# Designing an antibody Fv against an AcrR-type regulator

The target is an AcrR-type transcriptional regulator from Bifidobacterium, or possibly one domain of it. The site is a mostly helical surface that mixes aromatic and charged side chains, and the binder is an antibody Fv.

Target sequence: MPRERTDNARTRFTRHVLQDTVIKLLQTQPLQSISVKEVCQRAGINRSTFYSYYDNIQDLVADIENETLTWLDHAIATAFKTTLRADLEPVITSICQYAADNKDRVRILLSLKTDPQFQRRLISIILDYSNWQSRAQSDGADPTLANMRLLFCITGGLGLVQSWVDDGFSATPEAIAHVIYTQSLPPVLHAMAQSSAEPHGEASPRERDRHAR

Starting binder: VH: DVQLQESGPSLVKPSQTLSLTCSVTGDSVTNLDLSWIRKFPGNRLEYMGYVYLNGYKLYNPSLKSRISITRDTSKNQYYLDLNSVTTEDTATYYCANELFDYWGQGTLVTVSA VL: DIVLTQSPATLSVTPGNSVSLSCRASQSLGYSLHWYQQKSHESPRLLIKAASLKGSGIPSRFSGSGSGTDFTLSINSVETEDFGMYFCQQNLHSQVTFGGGTKLEIK

This is the structural model for those sequences.
């Protein structure tokens, strides 16, 4: 069967409809209880069409996961190429904004009941990029300890995003990203940002708000 | 569009220094960390090293005493120097970015008396 | 150094058949294993990133799987342009390493 005629508008629409359908079903039932028949009935797509794209429901969910991780990888790679020496807070903000714009998908994918390997894959992607950034800023410090610190920050940030998802996205994406970013700064860099900012640079939003109280 | 192109001598005598240039177009070397990789006869790939934007250098330990990677921002180029070469350094040499999604075309260097 | 062992060294296949290429790591990589294709007289090309994410413009017949120490590149219905060298690569730590490669050739 043709694997992919598959980046034309017809195939993207069909995949989108199937993906949205299974995300909706996963809100109320476990992956193991979802049948191809049920997905096809709700999507208005016959089974032969489903099987032209996917072997089973797990394959459909894997496609959703891969699309999400591909987006994440692209967002980080683009920022890495254009802002390598710059503040990574805008990158984290765009990731948080994606979560806010894709609430149902993100809720399902971050659920350990759906696929616990998704979070490990996500952490691996972020860790790969963060290692490059950390080494560029670490001045050759112990790579093992630097890697442990990065993993702590990545898992902590993911935990904050999970809590934010669970509370219904109550904070703004910018607020979540700001917390993740500031808690991920190396101790020396964080201390310098708090205490030694130039008067021009001291106008950062978080320092200005503190003085205005 | 980032493009990378290696250049340098195709033949180097044993004990000499191999000097190669990687020319970058479509972006600035102030925005890229560049790696050097070589492919031996027999198709084995070996990572050689790179230079961070802050000047810190990360070299393969097997090459540490012989290798130098530098850059020139005014010419938008990276350089590889490999000292004291032997016939075992015969390889095709590539430059690539740190994400390994941009590669040069490669340049074959033969080390022979 | 993290050693990547690829097998088989050479794989002969008739176009239209499916194949799997193996990469085994000496230490756990989580999902941080990448696959490259190098055709004759070409530079390496990223195929698969982070064990299973296809690179830009990579045909759907290519897929990656695995985690930890065991990784697989699968090619469904091999096409004539697929023949060449395939390398796995890791850069999780400061010591970037490549596998020894698998040559995919026509049977």

Every structure and every effect on binding described here comes from computer prediction, with nothing measured. Binder residues carry H: for the heavy chain or L: for the light chain, and target residues have no prefix. Numbering runs sequentially along each chain and follows no antibody scheme. Each mutant is made from the best design so far and compared with it.

## CDR-H3 and the surrounding loops

What happens on changing H:aspartate 27 to glutamate, L:serine 32 to methionine and L:histidine 93 to leucine?

Predicted binding is much weaker, and the starting design stays. In that design, L:Ser32 in CDR-L1 hydrogen-bonds to Asp128, while H:Asp27 only grazes Lys81 and L:His93 only grazes Arg135. The mutant cannot be placed reliably, so its contacts are unknown. A long, nonpolar methionine seems a poor substitute for a hydroxyl beside a carboxylate, but any of the edits could be responsible.

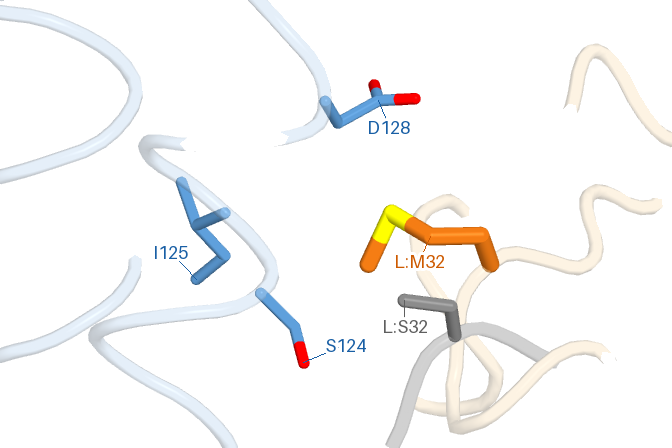
The edit of L:serine 32 to methionine beside Ser124, Ile125 and Asp128, with the old side chain gray, the new one orange and the target's residues blue. Only one of the repeated predictions is pictured each time, with dashes for its possible hydrogen bonds; a bond that most other predictions lack is treated as absent in the text.

What about H:leucine 32 to phenylalanine, H:glutamate 98 to isoleucine and H:leucine 99 to proline?

Predicted binding becomes much stronger, and all three edits are carried forward. In CDR-H1, H:Phe32 reaches Lys81, where leucine had no consistent partner. In CDR-H3, H:Glu98 lay against Phe80 and Trp132, and H:Ile98 now rests on Trp132. H:Pro99 keeps the leucine's contact with Phe80 but gives up Lys81 and Tyr129. The Fv repositions, bringing H:Phe100 onto Trp132 and breaking the salt bridge from H:Asp101 to Lys81.

An aromatic patch plausibly suits isoleucine better than a charge that must shed water, and proline may stiffen the loop. No single edit can take the credit, however.

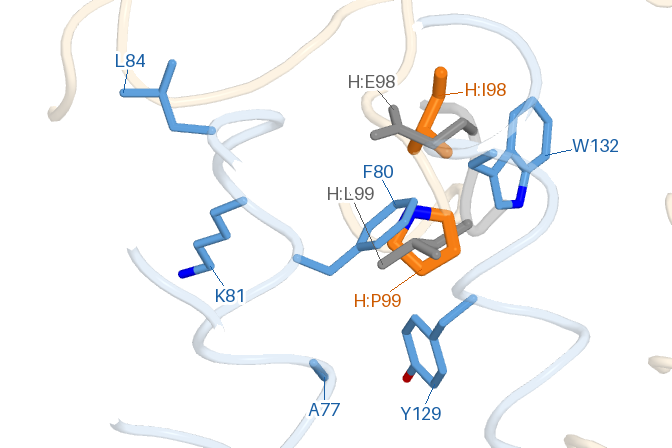
The edits of H:glutamate 98 to isoleucine and H:leucine 99 to proline, with Phe80, Lys81, Tyr129 and Trp132.

## CDR-H2 and light-chain contacts

How does the design respond to H:leucine 53 to phenylalanine, H:leucine 58 to methionine and L:serine 32 to alanine?

Predicted binding hardly changes, and the edits are dropped. H:Phe53 adds Arg85 to the leucine's contact with Leu84, and H:Met58 lies against Arg135 as leucine did. L:Ser32 now only skims Ser124 and Asp128, and so does alanine, which may explain why its hydroxyl is not missed. Hydrogen bonds appear elsewhere as the Fv moves, without a net benefit.

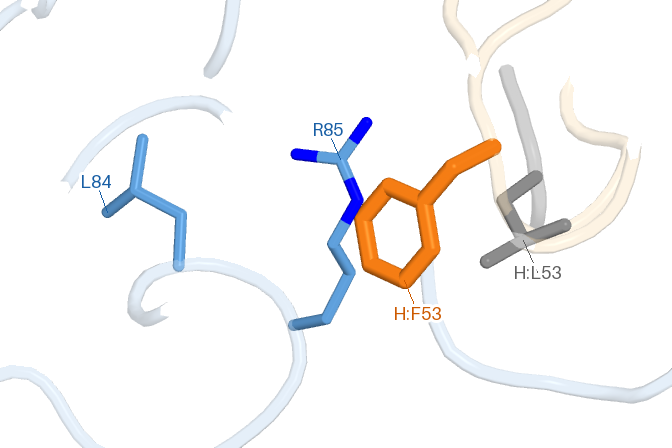
The edit of H:leucine 53 to phenylalanine near Leu84 and Arg85, with the old binder laid onto the new pose.

What follows from H:tyrosine 52 to leucine together with H:leucine 58 to tyrosine?

Predicted binding stays about level, so neither edit is kept. H:Tyr52 lay against Trp132, Gln133 and Ala136 and hydrogen-bonded to the Trp132 backbone. Leucine cannot make that bond and touches Leu84 and Ala136. In this altered arrangement, H:Tyr58 finds no lasting partner, whereas H:Leu58 met Arg135. The two edits may each matter little, or they may offset one another.

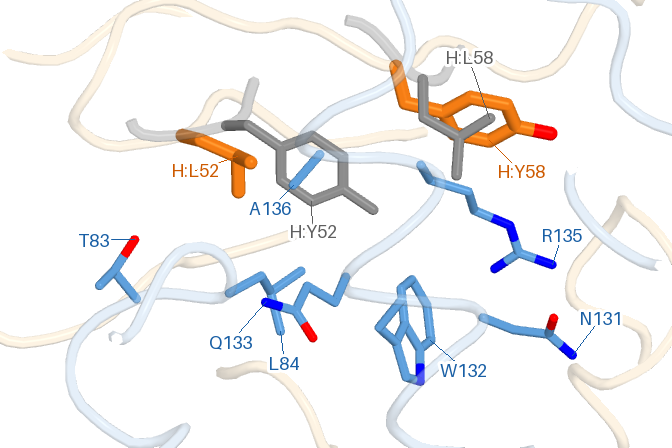
The edits of H:tyrosine 52 to leucine and H:leucine 58 to tyrosine, with Leu84, Trp132, Gln133, Arg135 and Ala136.

What is the effect of H:leucine 58 to isoleucine with L:tyrosine 31 to aspartate?

The pair makes predicted binding far weaker and is discarded. Beforehand, H:Leu58 touched Arg135, and L:Tyr31 hydrogen-bonded to Gln117 while lying against Arg120 and Arg121. No trustworthy complex emerges for the mutant. Aspartate might seem a natural partner for arginines, but it lacks the broad face that a ring offers their long side chains. That loss is a possible cause, though the isoleucine may contribute.

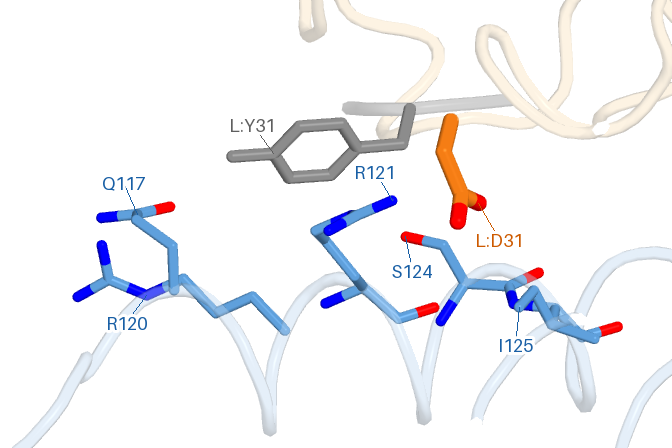
The edit of L:tyrosine 31 to aspartate near Gln117, Arg120 and Arg121, with the mutant laid onto the earlier design's pose.

And H:tyrosine 52 to phenylalanine with L:lysine 49 to glutamate?

Predicted binding is much weaker, and the best design so far is unchanged. The mutant's placement is too uncertain to read. Phenylalanine lacks the hydroxyl of H:Tyr52, which hydrogen-bonded to the Trp132 backbone. The framework residue L:Lys49 formed a salt bridge with Asp73 and a hydrogen bond to Tyr129, and glutamate would bring like charges together there. Since H:Leu52 was tolerated in an earlier mutant, the charge reversal is the likelier cause.

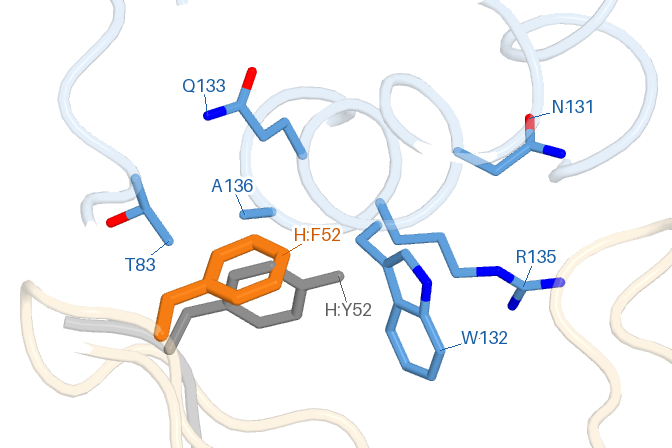
The edit of H:tyrosine 52 to phenylalanine near Trp132, Gln133 and Ala136, with the mutant laid onto the earlier design's pose.

What does H:leucine 58 to tyrosine do alone?

It gives stronger predicted binding and is carried forward. Tyrosine meets Arg135 as leucine did, and an aromatic face may suit arginine's flat, charged end better. The Fv also resettles: H:Asp101 regains its salt bridge with Lys81, while L:Ser32 and L:Asn91 hydrogen-bond to the backbones of Ser124 and Asp128, respectively. The same edit brought no gain beside H:Leu52, so its benefit appears to depend on that neighbour.

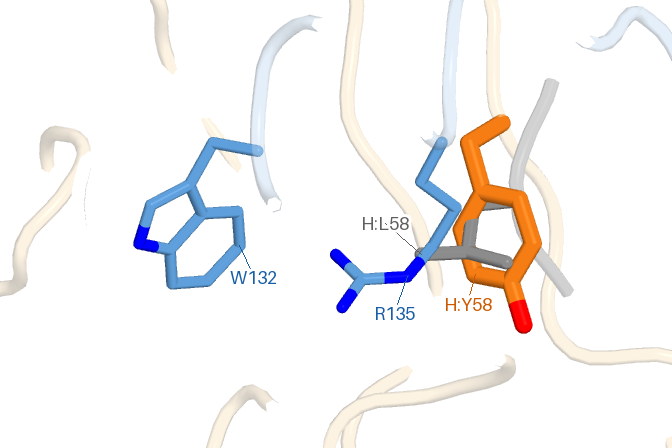
The edit of H:leucine 58 to tyrosine, with Trp132 and Arg135.

What comes of H:tyrosine 52 to asparagine, H:leucine 53 to tryptophan and L:valine 96 to tyrosine?

Much weaker binding is predicted, and none of them is kept. H:Asn52 loses the tyrosine's contacts with Gln133 and Ala136. H:Trp53 finds no regular partner, where leucine brushed Arg85. In CDR-L3, L:Tyr96 trades valine's contact with Trp132 for a hydrogen bond to the Asn131 backbone. H:Tyr47 and H:Tyr50 also leave Trp132, and H:Tyr58 leaves Arg135. A bulky ring at L:96 may disturb the pocket around Trp132, although the edits cannot be separated.

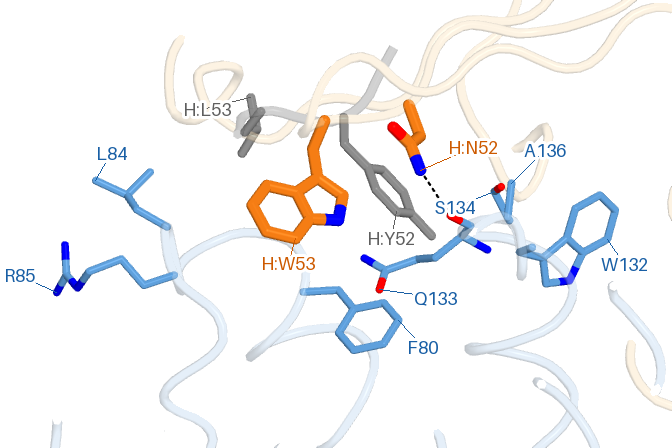
The edits of H:tyrosine 52 to asparagine and H:leucine 53 to tryptophan, with Arg85, Trp132, Gln133 and Ala136.

How about H:tyrosine 52 to tryptophan, H:leucine 53 to glutamine and L:leucine 53 to tryptophan?

Predicted binding weakens sharply, and this mutant is set aside. H:Trp52 touches Phe80, Trp132 and Gln133, where tyrosine touched Gln133 and Ala136. H:Gln53 swaps a faint contact with Arg85 for hydrogen bonds to the backbones of Lys81 and Thr82. In CDR-L2, L:Leu53 lay against Asn66, Leu69 and Ile125. Tryptophan hydrogen-bonds to Asn66 and spreads to Thr70 and Asp73.

Meanwhile, L:Tyr31 and L:Ser32 lose their hydrogen bonds to Ser124, and H:Asp27 replaces H:Asp101 at Lys81. The large rings may push the Fv into a poorer overall fit despite the new local contacts.

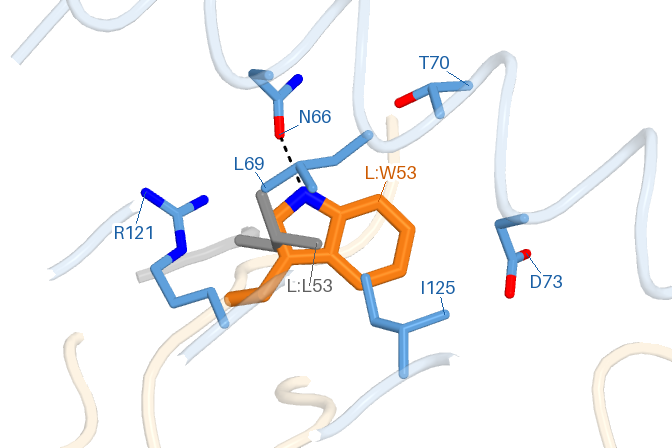
The edit of L:leucine 53 to tryptophan, with Asn66, Leu69, Thr70, Asp73 and Ile125.

## CDR-L1 and CDR-L3

What happens with just L:tyrosine 31 to asparagine?

Predicted binding is far weaker, so tyrosine stays. It lay against Arg120 and Arg121, hydrogen-bonded to Gln117 and bonded through its backbone to Ser124. With asparagine, no dependable placement is found. This single edit shows that the position matters. Together with the aspartate mutant, it suggests that a short polar side chain cannot replace the ring.

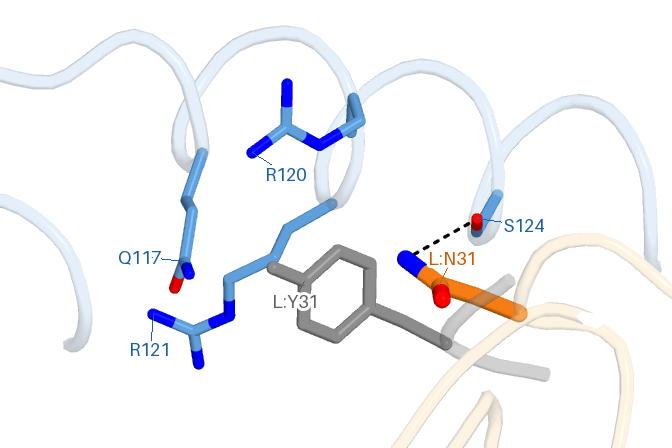
The edit of L:tyrosine 31 to asparagine, with Gln117, Arg120, Arg121 and Ser124.

What is the result of L:leucine 92 to alanine with L:valine 96 to proline?

Stronger binding is predicted, and both edits join the best design so far. L:Leu92 made only glancing contact with Asn131 and Arg135, whereas L:Ala92 hydrogen-bonds to Asn131 through its backbone. L:Pro96 keeps valine's contact with Trp132 and adds Arg135. L:Ser32 and L:Asn91 gain hydrogen bonds to Asp128, although L:Ser32 loses its bond to Ser124 and L:His93 its bond to Arg135. Compact residues may let CDR-L3 sit more snugly against the helix, but the gain belongs to the pair.

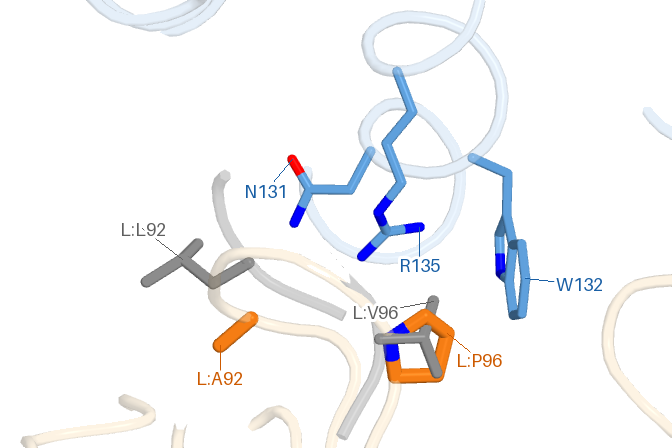
The edits of L:leucine 92 to alanine and L:valine 96 to proline, with Asn131, Trp132 and Arg135.

## The rim of the interface

What do H:leucine 53 to tyrosine and L:tyrosine 31 to phenylalanine do together?

They leave predicted binding much as it was and are not adopted. H:Tyr53 rests against Arg85, where leucine only skimmed Thr83, and H:Asp33 gains a salt bridge to Arg85. L:Phe31 loses the hydrogen bond to Gln117 but still touches it, along with Arg120, Arg121 and Ser124. This suggests that the ring matters more than the hydroxyl.

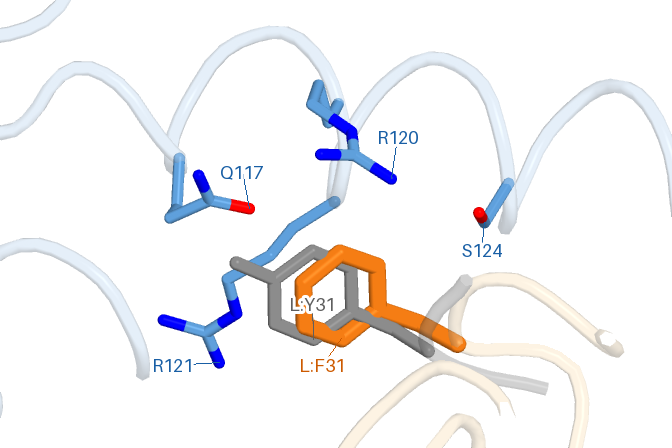
The edit of L:tyrosine 31 to phenylalanine, with Gln117, Arg120, Arg121 and Ser124.

What about H:tyrosine 102 to glutamate with L:leucine 53 to isoleucine?

Predicted binding turns much weaker, and the pair is dropped. H:Tyr102 in CDR-H3 hydrogen-bonded to Lys81, but glutamate makes no stable contact despite its complementary charge. L:Ile53 keeps Leu69 and exchanges Asn66 for Ile125. As the Fv moves, H:Phe100 leaves Trp132 for Lys81, and L:Tyr31 loses its backbone bond to Ser124. Either edit could drive this rearrangement, which may account for the loss.

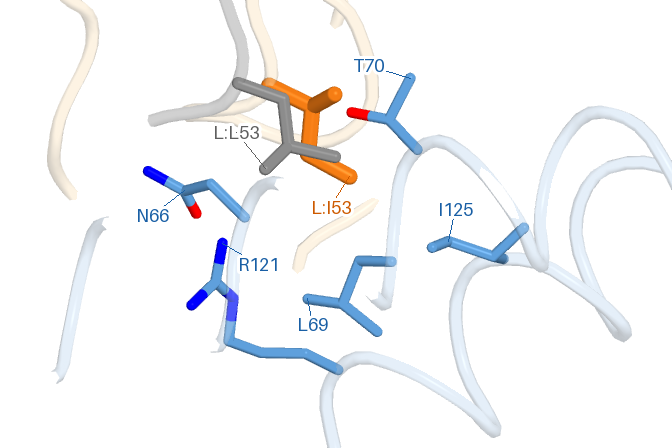
The edit of L:leucine 53 to isoleucine, with Asn66, Leu69 and Ile125.

How does H:leucine 53 to tyrosine fare by itself?

Predicted binding is essentially unchanged, and leucine stays. Tyrosine again replaces a marginal contact with Thr83 by lying against Arg85, and the salt bridge from H:Asp33 reappears. These contacts at the edge seem to add little. Because this edit is neutral alone, L:Phe31 was probably close to neutral in the earlier pair too.

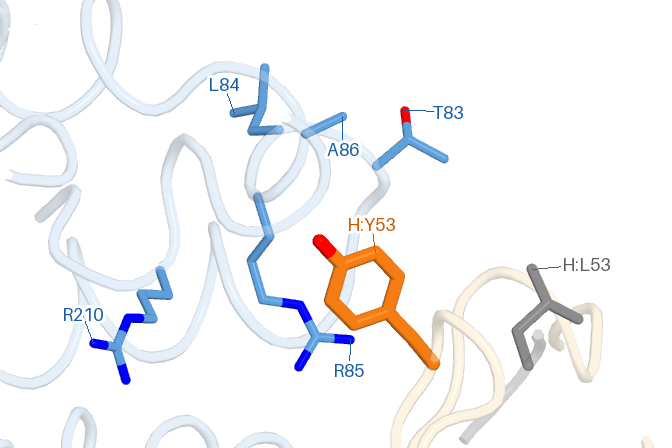
The edit of H:leucine 53 to tyrosine, with Thr83, Leu84 and Arg85.

## The whole interface

The best design overall carries H:Phe32, H:Tyr58, H:Ile98, H:Pro99, L:Ala92 and L:Pro96. Its predicted binding is much stronger than that of the starting design, and its interface is modelled with confidence.

Final binder: VH: DVQLQESGPSLVKPSQTLSLTCSVTGDSVTNFDLSWIRKFPGNRLEYMGYVYLNGYKYYNPSLKSRISITRDTSKNQYYLDLNSVTTEDTATYYCANIPFDYWGQGTLVTVSA VL: DIVLTQSPATLSVTPGNSVSLSCRASQSLGYSLHWYQQKSHESPRLLIKAASLKGSGIPSRFSGSGSGTDFTLSINSVETEDFGMYFCQQNAHSQPTFGGGTKLEIK

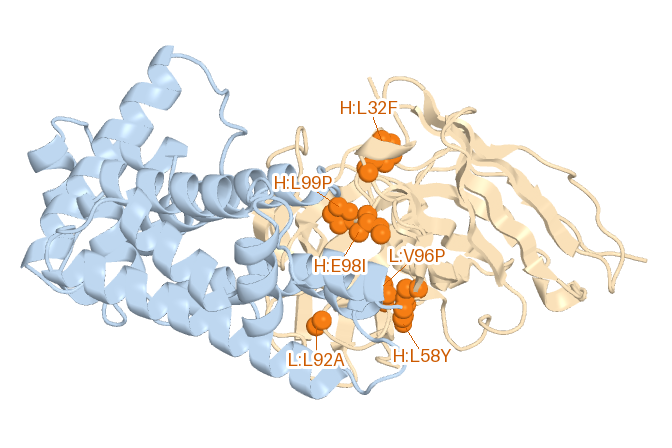
The whole final complex, with the target pale blue, the binder pale orange and the side chains that differ from the start as orange spheres.

What does this target want from a binder?

The predictions favor a nonpolar pocket around Trp132, built from H:Tyr47, H:Tyr50, H:Ile98, H:Pro99, H:Phe100 and L:Pro96, with H:Ile98 also meeting Phe80. They favor aromatic rings against the arginines: H:Tyr58 at Arg135, supported by H:Tyr52, and tyrosine or phenylalanine at L:31 for Arg120 and Arg121. Polar partners complete the modelled site, with L:Ser32, L:His34 and L:Asn91 at Asp128, L:Lys49 at Asp73 and H:Tyr102 at Lys81. A small residue at L:92 does well alongside L:Pro96.

The clearest thing to avoid is a short polar side chain at L:31. Acidic residues at L:49 or H:102, and extra bulk at L:32, L:53, L:96 or H:52, also accompany weaker predicted binding, though only in combination with other edits. Reaching for Arg85 with a ring at H:53 brings no predicted gain.